The target was a DUF732 domain-containing protein from Nocardia, possibly a single domain of it: EAPERPQPVPTEAVPPADTSGLSAKDKRFLDELAKQGITPSTPDIALSIGAYVCQGTAAGASDQDLMTFVNAMAGSDPSFDPSKMPVEKAGQIYITTARATYCQ

The starting design was a nanobody: EVQLVESGGGVVQPGGSLRLSCVASRIISSNSIMAWYRQTPGNQRDWLATIISDSRTAYADSVKGRFTVSRDNAKNTVYLQMNSLRPEDTALYYCRDIFRGYWGQGTLVTVSS

Predicted structure:
């Protein structure tokens, strides 16, 4: 199967898969999500959402374009309970938080 | 209310393939976002794949390239095609409608020689 590394990785300088090596920016993002009531059991899902929001924001994507993917990924976390928080609310928190912390 | 029933599990040799089905008791629209998970004893459920639309899917790194999620809205069914199975894929497999949060009973997949 094809290796993922022959292409230039846009964020090659920071490997996102190693949770033991979370950057200060990663931690700030996760900490702020926790203050808003989102504590993902899978930090990699949350960091992927953050990266997606930042890339989309830079490319001029609408909130509506971002919300579909963001909601899907936020709801995919096995610890997420839609009876406690609607998926759409979680998605908006991710977008707002990423823009305020992760995309800076 | 929606009930989800997983099926298609069984015993398969390493390197083999299996196709799981998840049938909903009510119509699944093309707007429904469905996901697959698995669970081994003593561990929490692991996310595997999410289908957002017919052309938009996401996968966990551990299954990327081997598993494919798809759906047939006419049959109210979501599928997980599992190829190149390994013994570590042995687990109870679940589907979920992420907006409603319901879990089914699961379908067991055993990969052993």
């Amino acid at each position: 199967e094809a290796p993922e590394r022959p292409q230039p990785v846009p964020t090659e300088a920071v490997p996102p898969a190693d949770t033991s090596g979370l950057s200060a920016k990663d931690k700030r993002f996760l900490d702020e999500l926790a203050k808003q009531g989102i504590t993902p059991s899978t930090p990699d899902i949350a960091l992927s959402i953050g990266a997606y929001v930042c890339q989309g924001t830079a490319a001029g994507a609408s909130d509506q374009d971002l919300m579909t993917f963001v909601n899907a990924m936020a709801g995919s976390d096995p610890s997420f309970d839609p009876s406690k928080m609607p998926v759409e609310k979680a998605g908006q928190i991710y977008i707002t938080t990423a823009r305020a912390t992760y995309c800076q | 209310e929606v009930q989800l029933v997983e099926s298609g599990g069984g015993v398969v040799q390493p390197g083999g393939s299996l196709r799981l089905s998840c049938v909903a008791s009510r119509i699944i629209s093309s707007n429904s976002i469905m996901a697959w998970y698995r669970q081994t004893p003593g561990n929490q459920r692991d996310w595997l794949a999410t289908i957002i639309s017919d052309s938009r899917t996401a996968y966990a790194d551990s299954v990327k390239g081997r598993f494919t999620v798809s759906r047939d809205n006419a049959k109210n069914t979501v599928y997980l095609q599992m190829n190149s199975l390994r013994p570590e894929d042995t687990a109870l497999y679940y589907c979920r409608d992420i907006f409603r949060g319901y879990w089914g009973q699961g379908t067991l997949v055993t990969v052993s020689s």

All structures and effects on binding were computed predictions, presumably reasonable guesses but never measured. Numbering runs sequentially along each chain, and residues are the binder's unless marked as the target's.

The nanobody sat against a mostly helical surface. Ile33 (CDR1), Ile52 (CDR2) and Ile98 (CDR3) gathered around target Ala72, while framework Trp47 lay against target Ile45, Met73 and Ser76. Framework Tyr37 and Thr50 (CDR2) hydrogen-bonded to target Ser76, and Arg56, Arg96 and Phe99 extended the interface.

## Step 1

Valine went in place of Ala58 (CDR2), which grazed target Met73, and alanine in place of Arg96 (CDR3), which hydrogen-bonded to the backbone of target Phe80. The predicted loss was large, and no reliable pose emerged. Crowding at 58 or the missing arginine bond could have been responsible.

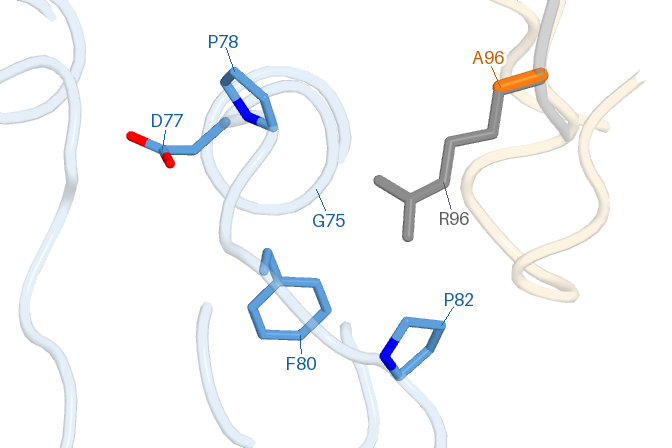
Alanine (orange) in place of Arg96 (gray), overlaid on the earlier pose near target Gly75, Asp77 and Phe80 (blue). In every panel, a dashed line is a polar contact in that particular model; the text goes by what most predictions agree on, which may be fewer bonds.

## Step 2

The starting design took isoleucine in place of Thr50, the partner of target Ser76, and serine in place of Ile98, which rested on target Ala72 and Gly75. Predicted affinity fell. The pose was uncertain, but losing a hydroxyl at 50 or nonpolar surface at 98 plausibly mattered.

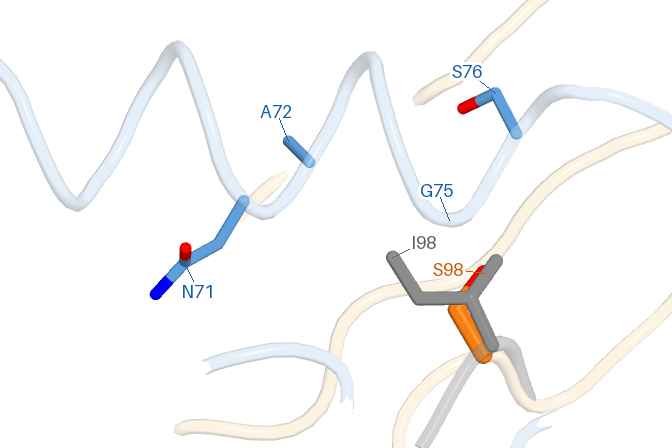
Serine in place of Ile98, overlaid on the earlier pose near target Ala72 and Gly75.

## Step 3

Glutamine was tried in place of Ile33, which touched target Ala72, with tyrosine in place of Phe99 (CDR3), which touched target Val87. The calculation favored the pair, and this became the working design. Both contacts survived. Gln33 added a hydrogen bond to the backbone of target Thr68, while Tyr99 bonded to target Asn71 and met target Glu88. Adding polar groups without sacrificing packing probably helped.

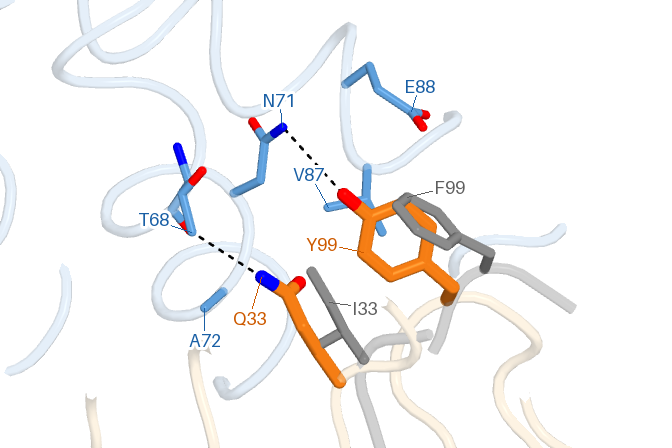
Tyrosine in place of Phe99 and glutamine in place of Ile33, with target Thr68, Asn71, Ala72, Val87 and Glu88.

## Step 4

Valine went in place of Gln33, which contacted target Thr68 and Ala72, and lysine in place of Tyr99, which contacted target Asn71, Val87 and Glu88. Predicted binding was stronger, and both changes were kept. Val33 lay on target Ala72, and Lys99 formed a salt bridge with target Glu88. Arg96 gained bonds to the backbone of target Gly75 and Asp77, while Ile52 left target Thr68. The new charge pairing and arginine bonds may have outweighed the lost contacts.

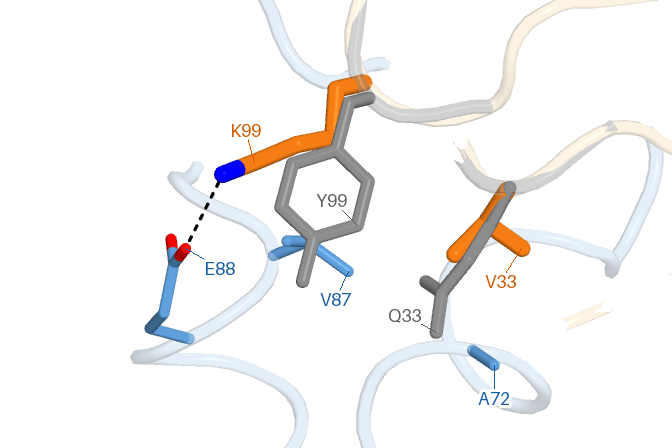
Lysine in place of Tyr99 and valine in place of Gln33, with the old binder overlaid on the new pose near target Ala72, Val87 and Glu88.

## Step 5

The changes were alanine in place of Ile52, which covered target Phe69 and Ala72, and serine in place of Lys99, the partner of target Glu88. A predicted loss followed. In a shifted pose, Ala52 only brushed target Phe69 and Ser99 had no lasting contact. Ile98 reached target Ser76, but Arg96 released target Asp77 and Phe80. The shorter side chains apparently fell short of their partners.

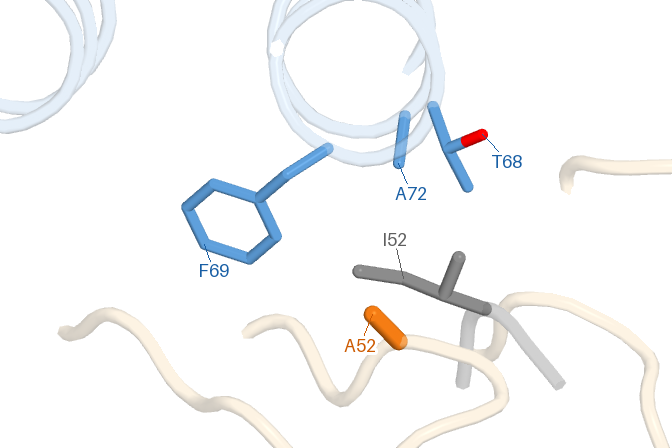
Alanine in place of Ile52, with target Thr68, Phe69 and Ala72.

## Step 6

Phenylalanine went in place of Ala58, which lay against target Met73, and aspartate in place of Gly101 (CDR3), which skimmed target Pro82. Predicted affinity fell sharply, with no dependable pose. The ring may have been too bulky, or the aspartate repelled by target Asp81.

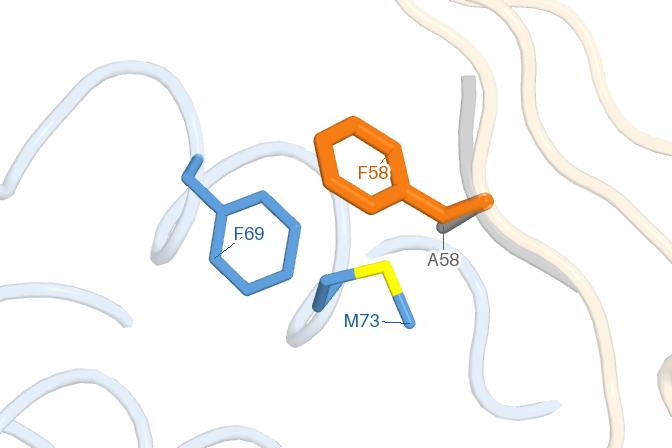
Phenylalanine in place of Ala58, overlaid on the earlier pose near target Phe69 and Met73.

## Step 7

This step put leucine in place of Ile52, on target Phe69 and Ala72, and lysine in place of Gly101, beside target Pro82. Predicted binding was essentially unchanged, so the working design stood. Leu52 kept the packing and added target Thr68, Ala58 reached target Phe69, and Lys101 formed a salt bridge with target Asp81. Arg96 lost its bonds to target Asp77 and Phe80, perhaps offsetting these additions.

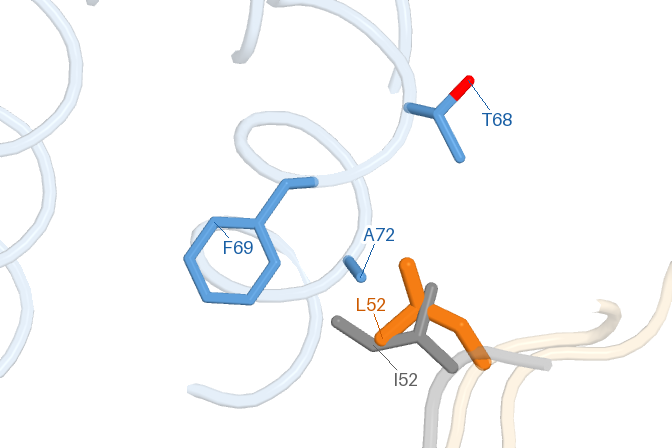
Leucine in place of Ile52, with target Thr68, Phe69 and Ala72.

## Step 8

Glycine went in place of Arg56 (CDR2), which bonded to target Tyr52 and leaned on target Phe69. Leucine went in place of Arg96, which held the backbone of target Gly75, Asp77 and Phe80. The calculation strongly disfavored the pair and gave no trustworthy pose. Leucine's side chain cannot donate hydrogen bonds and glycine offers little packing, so either could have hurt.

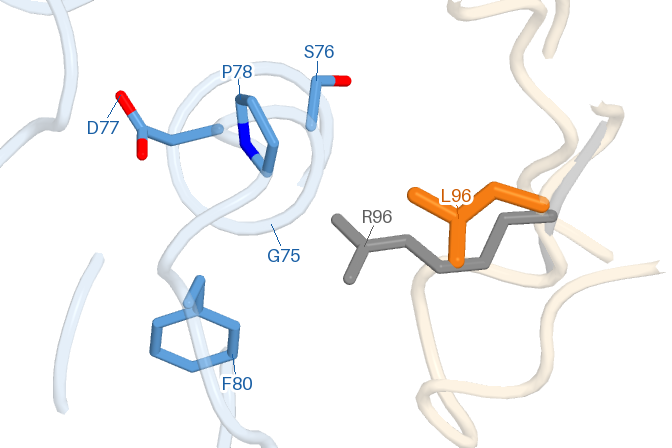
Leucine in place of Arg96, overlaid on the earlier pose near target Gly75, Asp77 and Phe80.

## Step 9

Methionine was tried in place of Arg56, which contacted target Tyr52 and Phe69, with valine in place of Ile98, on target Ala72 and Gly75. Predicted affinity rose, giving a new working design. The pose shifted: Met56 and Ala58 lay against target Phe69, Val98 sat on target Gly75 and Ser76, and the backbone of framework Asp61 bonded to target Asp44. Gone were the Lys99 salt bridge and the bonds to target Tyr52, Asp77 and Phe80. A better nonpolar fit may have more than compensated.

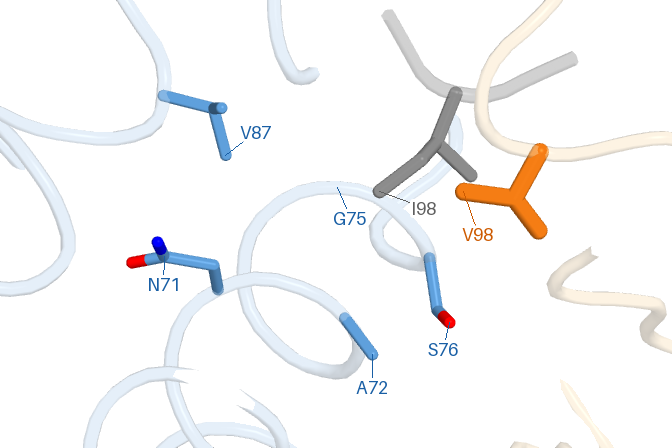
Valine in place of Ile98, with target Ala72, Gly75 and Ser76.

## Step 10

Tyrosine went in place of Met56, which rested on target Phe69, and threonine in place of Val98, on target Gly75 and Ser76. Predicted binding was much weaker. Tyr56 left target Phe69 and merely grazed target Tyr52, while Thr98 kept valine's contacts. Lost packing at 56, or the cost of burying a hydroxyl at 98, seemed the likely cause.

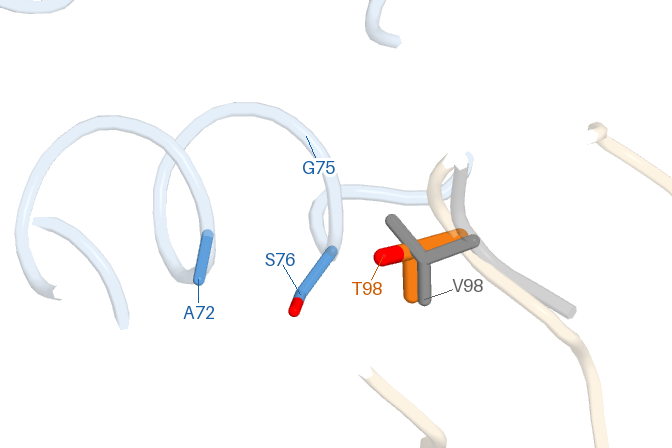
Threonine in place of Val98, with target Ala72, Gly75 and Ser76.

## Step 11

Next came proline in place of Ala35 (CDR1), in faint contact with target Ser76, and tyrosine in place of Arg96, bonded to the backbone of target Gly75. The result was a predicted loss. Pro35 stayed marginal, Tyr96 met target Pro78, and the binder shifted, bringing its framework to target Val9 and Thr11. Tyr37 and Thr50 lost their bonds to target Ser76, which the new contacts probably could not replace.

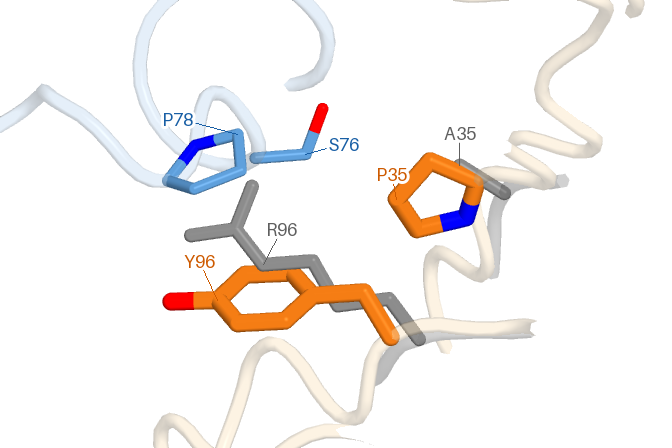
Tyrosine in place of Arg96 and proline in place of Ala35, with the old binder overlaid on the new pose near target Ser76 and Pro78.

## Step 12

Valine went in place of Thr50, which touched target Met73 and bonded to target Ser76, and lysine in place of Ile52, on target Phe69 and Ala72. Predicted affinity fell steeply, leaving the pose unresolved. Valine has threonine's shape without its hydroxyl, and lysine would bring charge to a nonpolar patch, both plausible penalties.

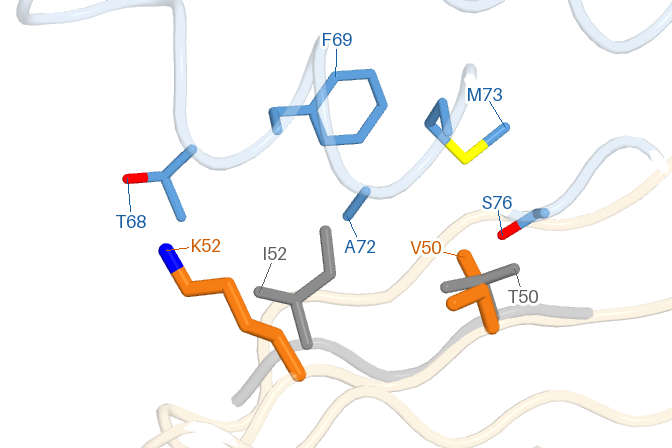
Lysine in place of Ile52 and valine in place of Thr50, overlaid on the earlier pose near target Phe69, Ala72, Met73 and Ser76.

## Step 13

The changes were glycine in place of Ala35, which brushed target Ser76, and tyrosine in place of Ile52, against target Phe69 and Ala72. They were heavily disfavored by the calculation, which could not place the binder reliably. Tyrosine may have crowded the helix, or glycine loosened the binder's strand.

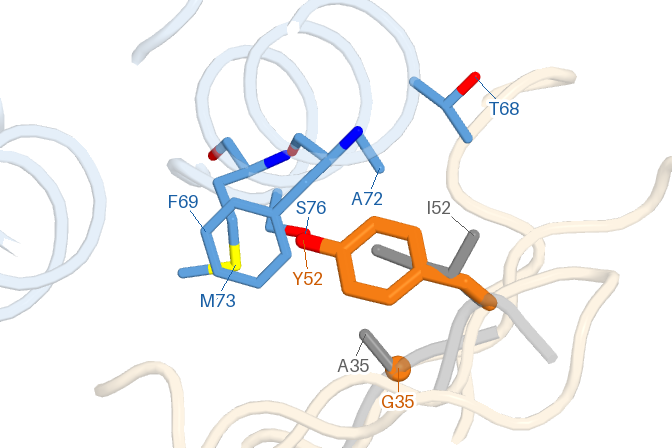
Tyrosine in place of Ile52 and glycine in place of Ala35, overlaid on the earlier pose near target Phe69, Ala72 and Ser76.

## Step 14

Tyrosine was tried in place of Thr50, which contacted target Met73 and Ser76, with valine in place of Ile52, on target Phe69 and Ala72. A large predicted loss resulted, without a credible pose. The ring probably did not fit threonine's space, though valine may also have thinned the packing.

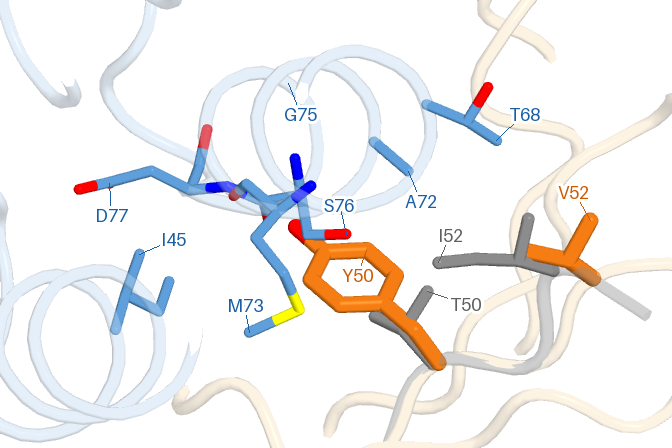
Tyrosine in place of Thr50 and valine in place of Ile52, overlaid on the earlier pose near target Ala72, Met73 and Ser76.

## Step 15

This step put tyrosine in place of Ile52, which covered target Phe69 and Ala72, and methionine in place of Arg96, the partner of target Gly75. Predicted binding was far weaker, and no pose was convincing. Excess bulk at 52 and a lost hydrogen bond at 96 were both possible explanations.

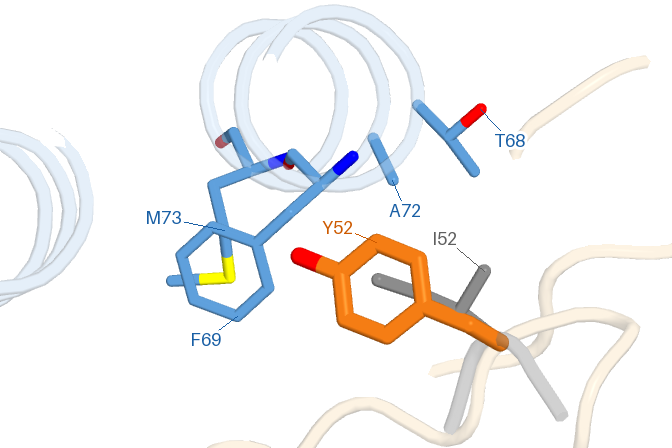
Tyrosine in place of Ile52, overlaid on the earlier pose near target Phe69 and Ala72.

## Step 16

Tyrosine went in place of Thr50, which met target Met73 and Ser76, and isoleucine in place of Ala58, on target Phe69 and Met73. Predicted affinity fell a long way. In a different pose, Tyr50 lay against target Ile45, Ser48 and Met73, and Ile58 against target Ser48, Ala51, Tyr52 and Phe69. The added bulk likely displaced the binder, and position 50 no longer bonded to target Ser76.

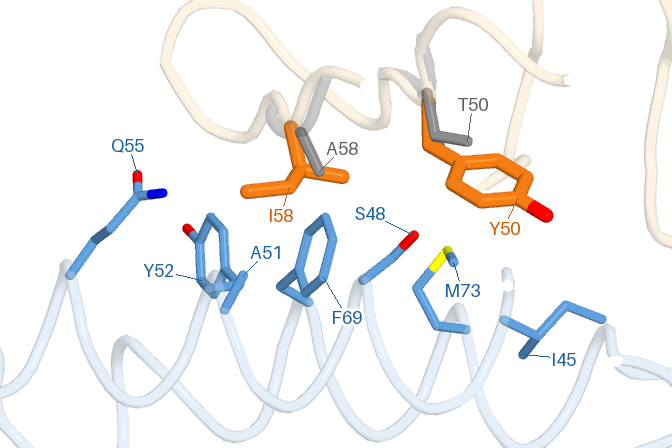
Isoleucine in place of Ala58 and tyrosine in place of Thr50, with the old binder overlaid on the new pose near target Ser48, Tyr52, Phe69 and Met73.

## The final design

The best design came from step 9: EVQLVESGGGVVQPGGSLRLSCVASRIISSNSVMAWYRQTPGNQRDWLATIISDSMTAYADSVKGRFTVSRDNAKNTVYLQMNSLRPEDTALYYCRDVKRGYWGQGTLVTVSS

It carried Val33, Met56, Val98 and Lys99. Its interface was confidently modelled, and predicted binding was far stronger than at the start.

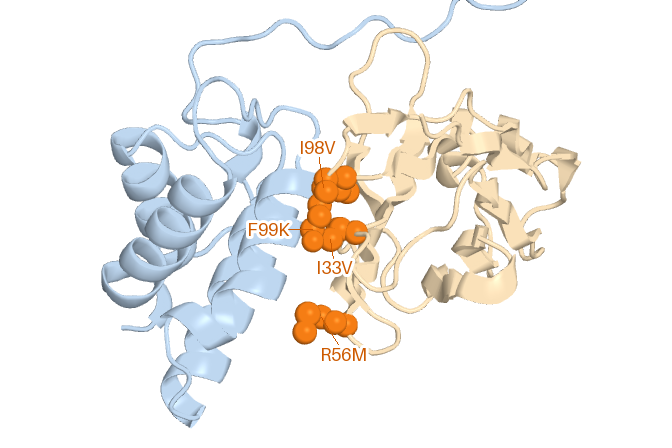
The final complex, with the target pale blue, the binder pale orange and side chains differing from the start as orange spheres.

## What the predictions favored

Changes always came in pairs, so preferences at single positions remained inferences. The predictions favored moderately sized nonpolar side chains along the target helix from Phe69 to Ser76: valine at 33 and 98, isoleucine or perhaps leucine at 52, methionine at 56, and a small alanine at 58. Trp47, never varied, covered target Ile45 and Met73.

They also favored keeping the hydrogen bonds from Thr50 and Tyr37 to target Ser76, and from Arg96 to the backbone of target Gly75. Salt bridges seemed less important, since one at 101 brought no net predicted gain and the final design did without the one at 99.

The calculation argued against replacing Thr50 or Arg96, enlarging Ala58, making 98 polar, putting glycine or tyrosine at 56, and giving 52 a smaller, charged or aromatic side chain.